# A Minibinder on the Surface of a Halobacterial Phosphatase

The binder covers a patch of helices and neighbouring loops on a protein-tyrosine-phosphatase from Halobacteria, where nonpolar side chains lie among acidic and basic ones. The binder is a mostly helical protein of 64 residues.

Target sequence: MPGDESPSGRPPTSGQPWTVADEDVLVRPFGYVHDEAVVVRVDDREAYIGNVHAADPSAHEHAFAHVLTLTDDPQPSTTHHRPFEDSLDHDAAAFRDAVDTARTLLARDGATLVHCRAGVSRSSAVLATAIAATGDRRFRDALDDVQTARPFAMPNPALVESAVVYLAADADREPNRST

Starting binder: MIFDLIWLEYFIKKIKEGNFEKIKSVLEAINEKDAEEFEEIKKKSKSKEELIKILKKKFKEILK

Predicted structure:
């Protein structure tokens, strides 16, 4: 089915068009920060995914009890800072710490925001992994929930690898509690 | 799904390492049809170099 050339409906990050890096390759503009806050509710646990502006209370009217920030610098409303790069060489231990933190925050009362720069790669990987682990669900199903709420969400493949490893290890460590 | 440079870079890295199981695991975790398509392309390839060439061609067509 050649419909839109992508199984997941691959739109440009933050609504920016694809750009040309050279004559042979188009590049998704991950370097651009959307000027407006992106704040999207993902599931019935008051879980939200967003961009860097979601963690600035002057940029929008939503209030969060917990703000997990995955960017290099904390933001005005950050409550928990777990930075790692959106790269193939990211720190896997930092990814695990971010997921562990997200699970803890999602179990508390109040809305939780998980955000990165664009609300596309790092935040979707961490949130989908936390949801999958908490709910004893496949990563694919949890990611589908995130992508339904935010169609632009798509983790880079090394973060998907880290998510698969996390979920396998979590199941072995606590088999009666998680996926 | 997303077929940008970071996904192509990942596939090339894993193919050169001979780690096809990681590619399969990652693709199955997001979309089973993409995993099946990768396996079809791999079966048609006679070497790592040919597989990478096919993927580069496919990515150029998709990214246009």
């Amino acid at each position: 089915m050649p419909g839109d050339e992508s199984p997941s409906g691959r739109p440009p990050t933050s609504g920016q068009p694809w750009t040309v890096a050279d004559e042979d390759v188009l590049v998704r503009p991950f370097g651009y920060v959307h000027d407006e806050a992106v704040v999207v509710r993902v599931d019935d646990r008051e879980a939200y995914i967003g961009n860097v502006h979601a963690a600035d209370p002057s940029a929008h009217e939503h209030a969060f009890a917990h703000v997990l920030t995955l960017t290099d610098d904390p933001q005005p409303s950050t409550t928990h800072h777990r930075p790692f790069e959106d790269s193939l060489d990211h720190d896997a231990a930092a990814f695990r710490d971010a997921v562990d933190t997200a699970r803890t925050l999602l179990a508390r009362d109040g809305a939780t925001l998980v955000h990165c720069r664009a609300g596309v790669s790092r935040s979707s990987a961490v949130l989908a992994t936390a949801i999958a682990a908490t709910g004893d669900r496949r990563f694919r199903d949890a990611l589908d929930d995130v992508q339904t709420a935010r169609p632009f969400a798509m983790p880079n493949p090394a973060l998907v690898e880290s998510a698969v490893v996390y979920l396998a290890a979590d199941a072995d460590r606590e088999p009666n509690r998680s996926t | 799904m997303i077929f940008d440079l970071i996904w192509l870079e990942y596939f090339i890295k894993k193919i050169k390492e001979g780690n096809f199981e990681k590619i399969k695991s990652v693709l199955e975790a997001i979309n089973e049809k993409d995993a099946e398509e990768f396996e079809e392309i791999k079966k048609k390839s006679k070497s790592k170099e040919e597989l990478i060439k096919i993927l580069k061609k496919k990515f150029k067509e998709i990214l246009k």

All structures and binding outcomes here come from computation, not measurement. Each mutant is compared with the parent sequence, meaning the best design so far, and its substitutions are carried forward only where stated.

## The first two helices

Binder M1 has no stable target contact, while E9 in helix 1 rests against target L88. Is M1->L + E9->Y predicted to bind better than, worse than, or the same as the parent sequence?

About the same. The binder shifts, with L1 still unengaged and Y9 only grazing L88, so the ring appears to add little.

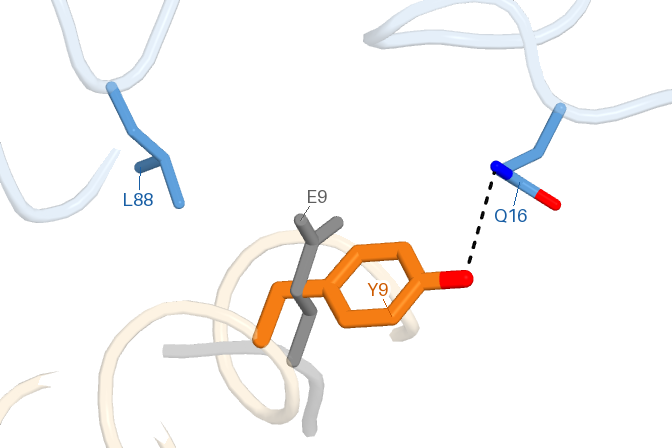
Binder E9->Y near target Q16 and L88, with the old side chain gray, the new one orange and target residues blue. Here and below, any dashes link polar atoms that lie close in one sampled model; the text counts only contacts that most of the models share.

Binder W7 in helix 1 lies against target P157, and S25 in helix 2 brushes target V164. What is the expected affinity change for W7->H + S25->D?

None to speak of. In a shifted pose, H7 meets target N156 and P157, and D25 still brushes V164. Binder F11 reaches P157, perhaps offsetting contacts lost by binder D4 and I6.

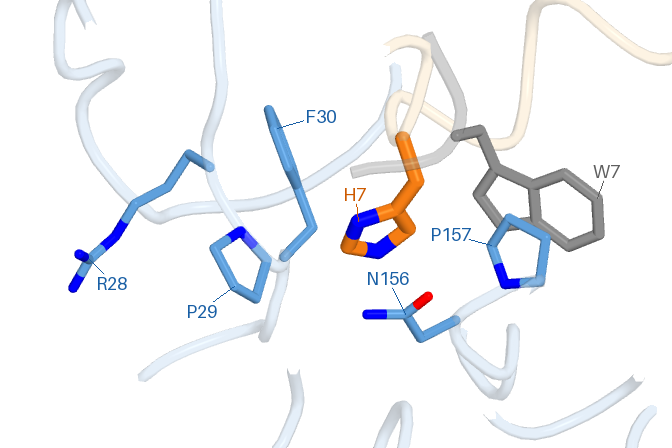
Binder W7->H near target R28, N156 and P157, with the old binder laid onto the new pose.

Binder E9 touches target L88, and K22 in helix 2 lies against target E161. Does E9->D + K22->E gain or lose predicted affinity?

It loses predicted affinity. D9 hardly reaches L88, E22 puts a negative charge beside E161, and binder Y10 loses its hydrogen bond to E161. Repulsion is a likely cause, although the substitutions are not tested separately.

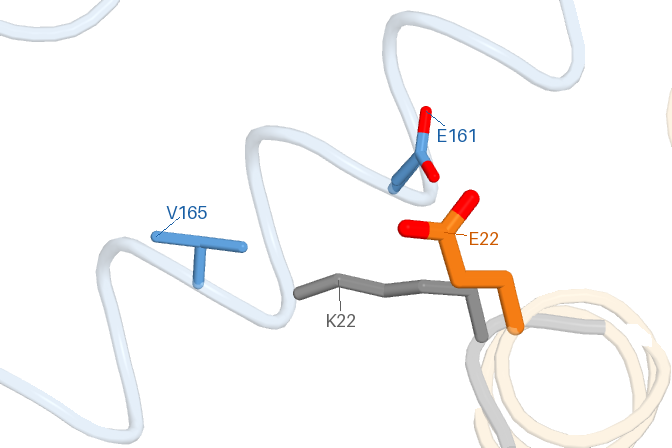
Binder K22->E near target E161 and V165.

Binder Y10 in helix 1 sits against target L88, P157 and A158 and hydrogen-bonds to E161, while binder A29 in helix 2 shares a backbone hydrogen bond with target R140. Is modelled binding increased, decreased or unchanged by Y10->F + A29->L?

Decreased. The pose shifts: F10 keeps only L88 and P157, L29 trades its backbone bond for contact with target V160 and V164, and binder K14 loses its salt bridge to E161. The missing tyrosine hydroxyl plausibly matters, but so may the bulkier leucine.

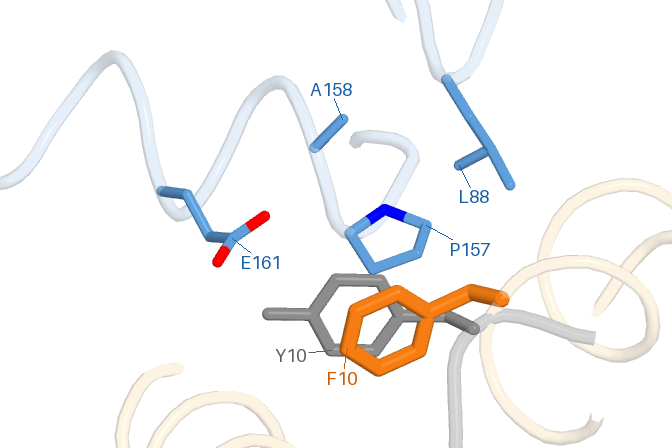
Binder Y10->F near target L88, P157, A158 and E161.

## Around target P157 and R140

Binder I6 in helix 1 contacts target L88, N156 and P157, and binder V26 in helix 2 contacts target P157, V160 and E161. Is I6->D + V26->K predicted to bind better, worse or the same?

Far worse. No reliable bound arrangement emerges, so the new contacts are unknown. Burying charges against a largely nonpolar surface is probably costly.

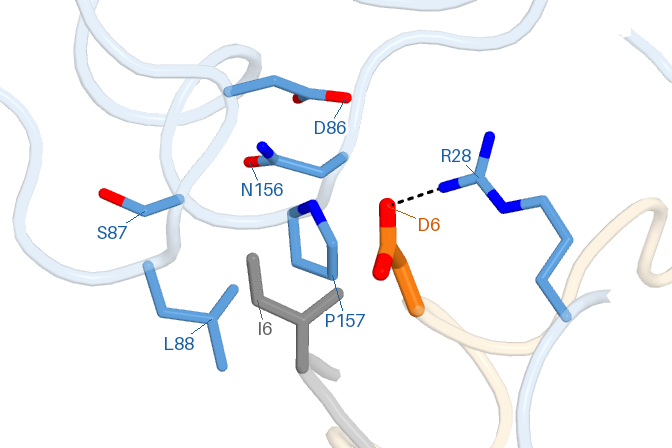
Binder I6->D near target R28, L88, N156 and P157.

Binder I6 touches target L88, N156 and P157, while E32 in helix 3 lies along target R140 and forms a salt bridge with it. What affinity change is expected for I6->E + E32->F?

Essentially none. The binder moves, and E6 pairs with target R28 while still touching N156. F32 only skims R140. The new salt bridge may make up for the lost one, and position 6 evidently can accept a charge in some settings.

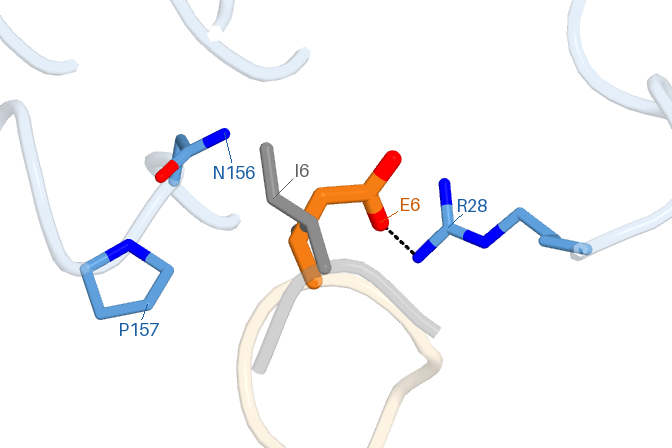
Binder I6->E near target R28, N156 and P157, with the old binder laid onto the new pose.

Binder W7 rests on target P157, and the binder's terminal K64 has no lasting contact. Does W7->G + K64->W gain or lose computed affinity?

Neither; computed affinity is about conserved. In a shifted pose, G7 grazes P157 and W64 grazes target W18. Binder K13 loses its salt bridge to target D89, but binder Y10 settles against E161 and F11 against P157, possibly compensating for the missing ring.

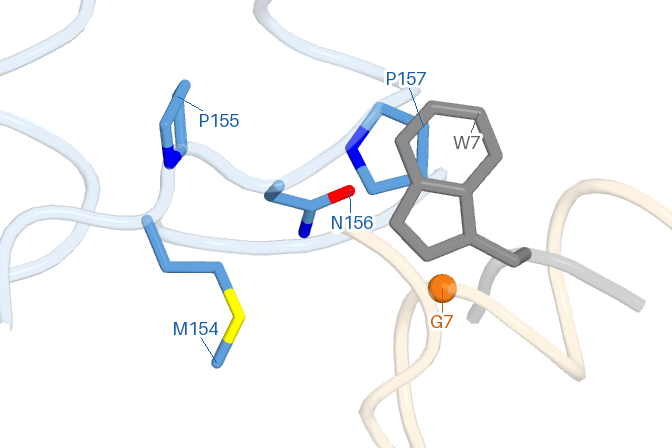
Binder W7->G near target M154, P155, N156 and P157.

Binder I6 and V26 both meet target P157, the first beside L88 and N156, the second beside V160 and E161. Does I6->F + V26->L leave predicted binding increased, decreased or unchanged?

Decreased. F6 spreads over target R28, F30, D86, S87, L88 and N156, and L26 keeps valine's partners. Binder W7 gains contacts, but Y10 leaves target L88 and A158, and the K13 salt bridge breaks. The extra bulk may push helix 1 out of a better fit.

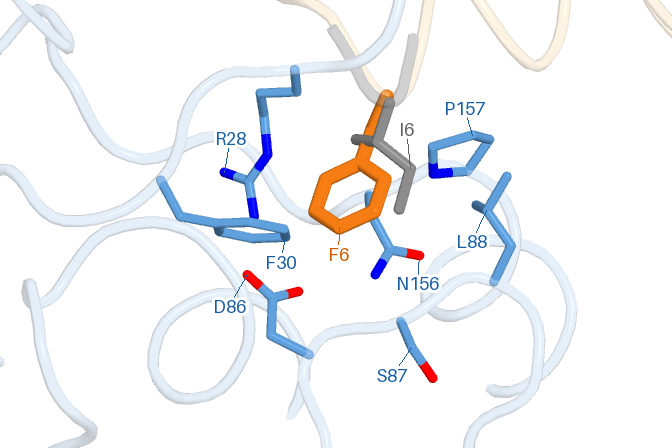
Binder I6->F near target R28, F30, L88 and N156, with the old binder laid onto the new pose.

Binder M1 is unengaged, whereas V26 nestles against target P157, V160 and E161. Is M1->L + V26->F better, worse or the same for predicted binding?

Far worse. The mutant cannot be placed on the target with confidence. Because M1->L is tolerated in an earlier mutant, suspicion falls on F26, whose ring is probably too large for the site.

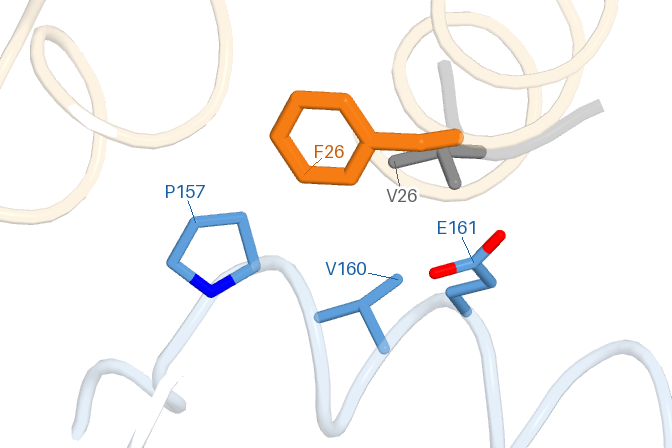
Binder V26->F near target P157, V160 and E161.

Binder E9 leans on target L88, and E32 pairs with target R140. What is the expected affinity change for E9->G + E32->L?

None to speak of. The pose shifts, G9 loses contact, and L32 lies against R140 without a salt bridge. Binder W7 gains a hydrogen bond to the target P155 backbone and touches N156 and V160, perhaps balancing losses at binder Y10 and K13.

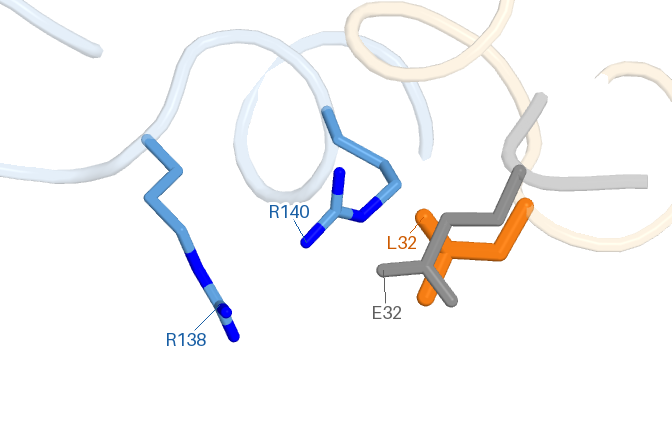
Binder E32->L near target R138 and R140.

## The margins of the interface

Neither binder F3, in the opening loop, nor F11, in helix 1, touches the target consistently. Does F3->Y + F11->L gain or lose predicted affinity?

It gains a great deal of predicted affinity, and this mutant becomes the parent sequence. The pose shifts, yet neither Y3 nor L11 holds a stable target contact. The contacts do not explain the gain, and neither substitution can be credited alone.

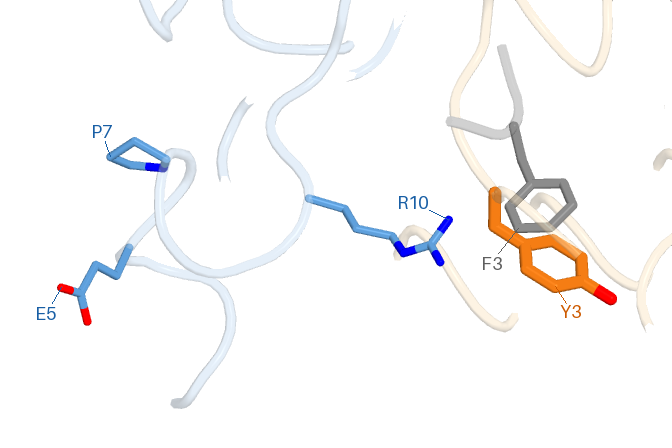
Binder F3->Y with target E5, P7 and R10.

Binder E9 still meets target L88, while K60 in helix 4 has no regular partner on the target. Is modelled binding increased, decreased or unchanged by E9->K + K60->L?

Essentially unchanged. K9 only brushes L88, and L60 remains unengaged. Tolerance of a charge reversal suggests that the acid at position 9 contributes little.

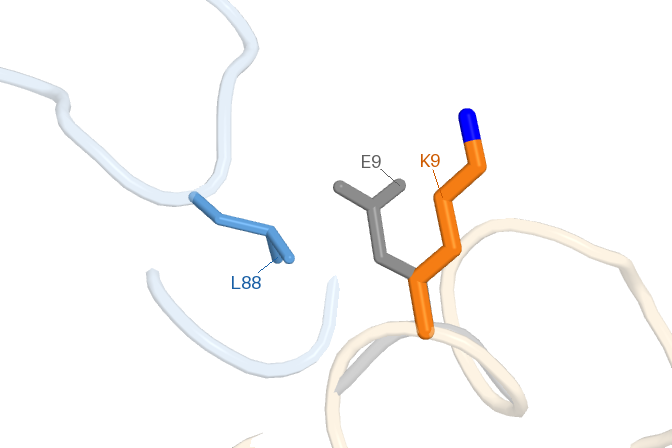
Binder E9->K near target L88, with the old binder laid onto the new pose.

## Target D89, E161 and their surroundings

Binder Y10 covers target L88, P157 and A158 and hydrogen-bonds to E161, which also forms a salt bridge with binder K14 in helix 1. Is Y10->L + K14->Y predicted to bind better, worse or the same?

Far worse. No dependable pose is found. Leucine cannot supply the hydrogen bond, nor tyrosine the positive charge, so losing both links to E161 is a likely cause, along with losing the ring at position 10.

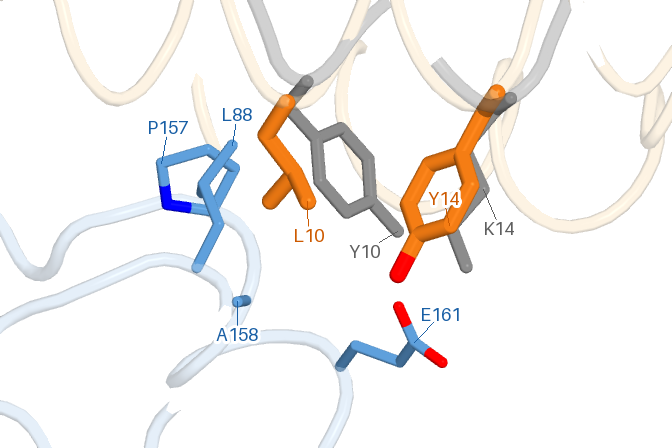
Binder Y10->L + K14->Y near target L88, P157, A158 and E161, with the mutant laid onto the earlier design's pose.

Binder K13 in helix 1 forms a salt bridge with target D89, and K22 lies against target E161. What affinity change is expected for K13->R + K22->M?

An increase, and this mutant becomes the parent sequence. R13 keeps the bridge and also reaches target L88, M22 stays against E161, and binder Y10 now presses on E161 too. Closer packing around preserved polar links may explain the pair's gain.

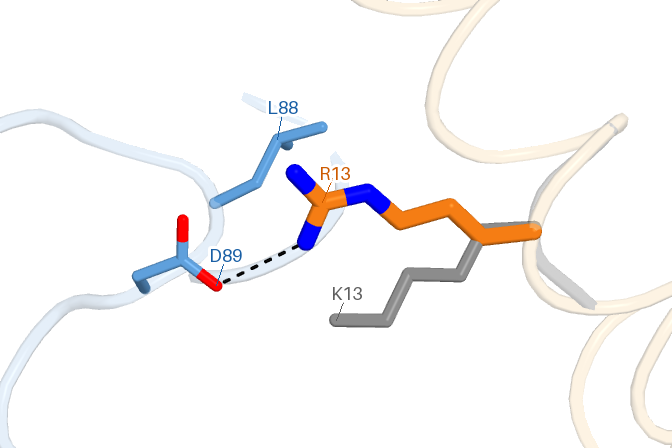
Binder K13->R near target L88 and D89, with the old binder laid onto the new pose.

Binder I30 in helix 2 touches target V160, and I62 in helix 4 touches target V25. Does I30->V + I62->V gain or lose predicted affinity?

Neither; predicted affinity is roughly conserved. V30 still reaches V160, while V62 loses its contact. The two trimmed methyl groups seem to matter little.

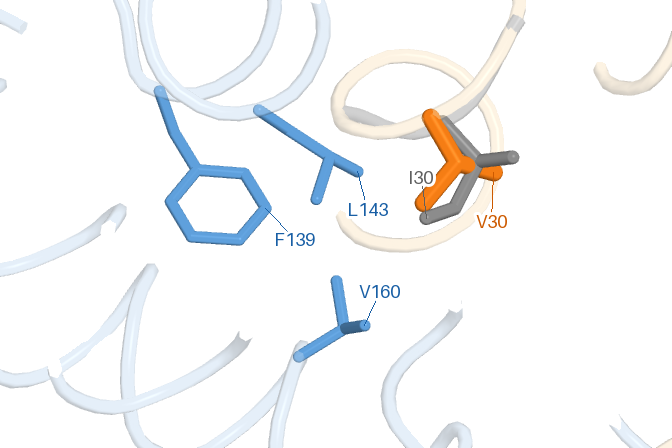
Binder I30->V near target F139, L143 and V160.

## The whole interface

The best design carries F3->Y + F11->L + K13->R + K22->M and is predicted to bind far better than the start, with a confidently modelled interface.

Final binder: MIYDLIWLEYLIRKIKEGNFEMIKSVLEAINEKDAEEFEEIKKKSKSKEELIKILKKKFKEILK

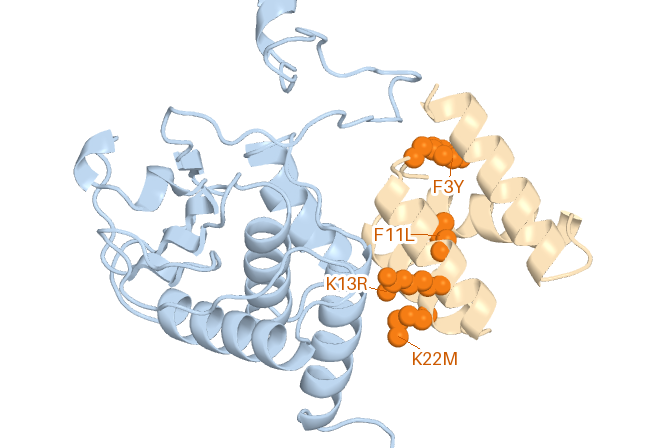
The final complex, with the target pale blue, the binder pale orange and side chains that differ from the start as orange spheres.

The predictions favor a compact nonpolar centre, with binder I6 and V26 covering target L88, P157 and V160. Beside it, they favor partners for the target's acids: tyrosine at binder position 10 and lysine at 14 for E161, and arginine at 13 for D89, together with methionine at 22. The best design also keeps a small A29, whose backbone bonds to target R140. Binder Y3 and L11 are strongly favored as a pair for unclear reasons, although Y3 does touch target V25 in the final model.

Binder positions 7, 9 and 32 accept quite different side chains, and valine suffices at 30 and 62. With the caution that every substitution is tested alongside another, the predictions argue against enlarging or charging position 26, placing an acid at 22, or removing the groups at 10 and 14 that hold target E161.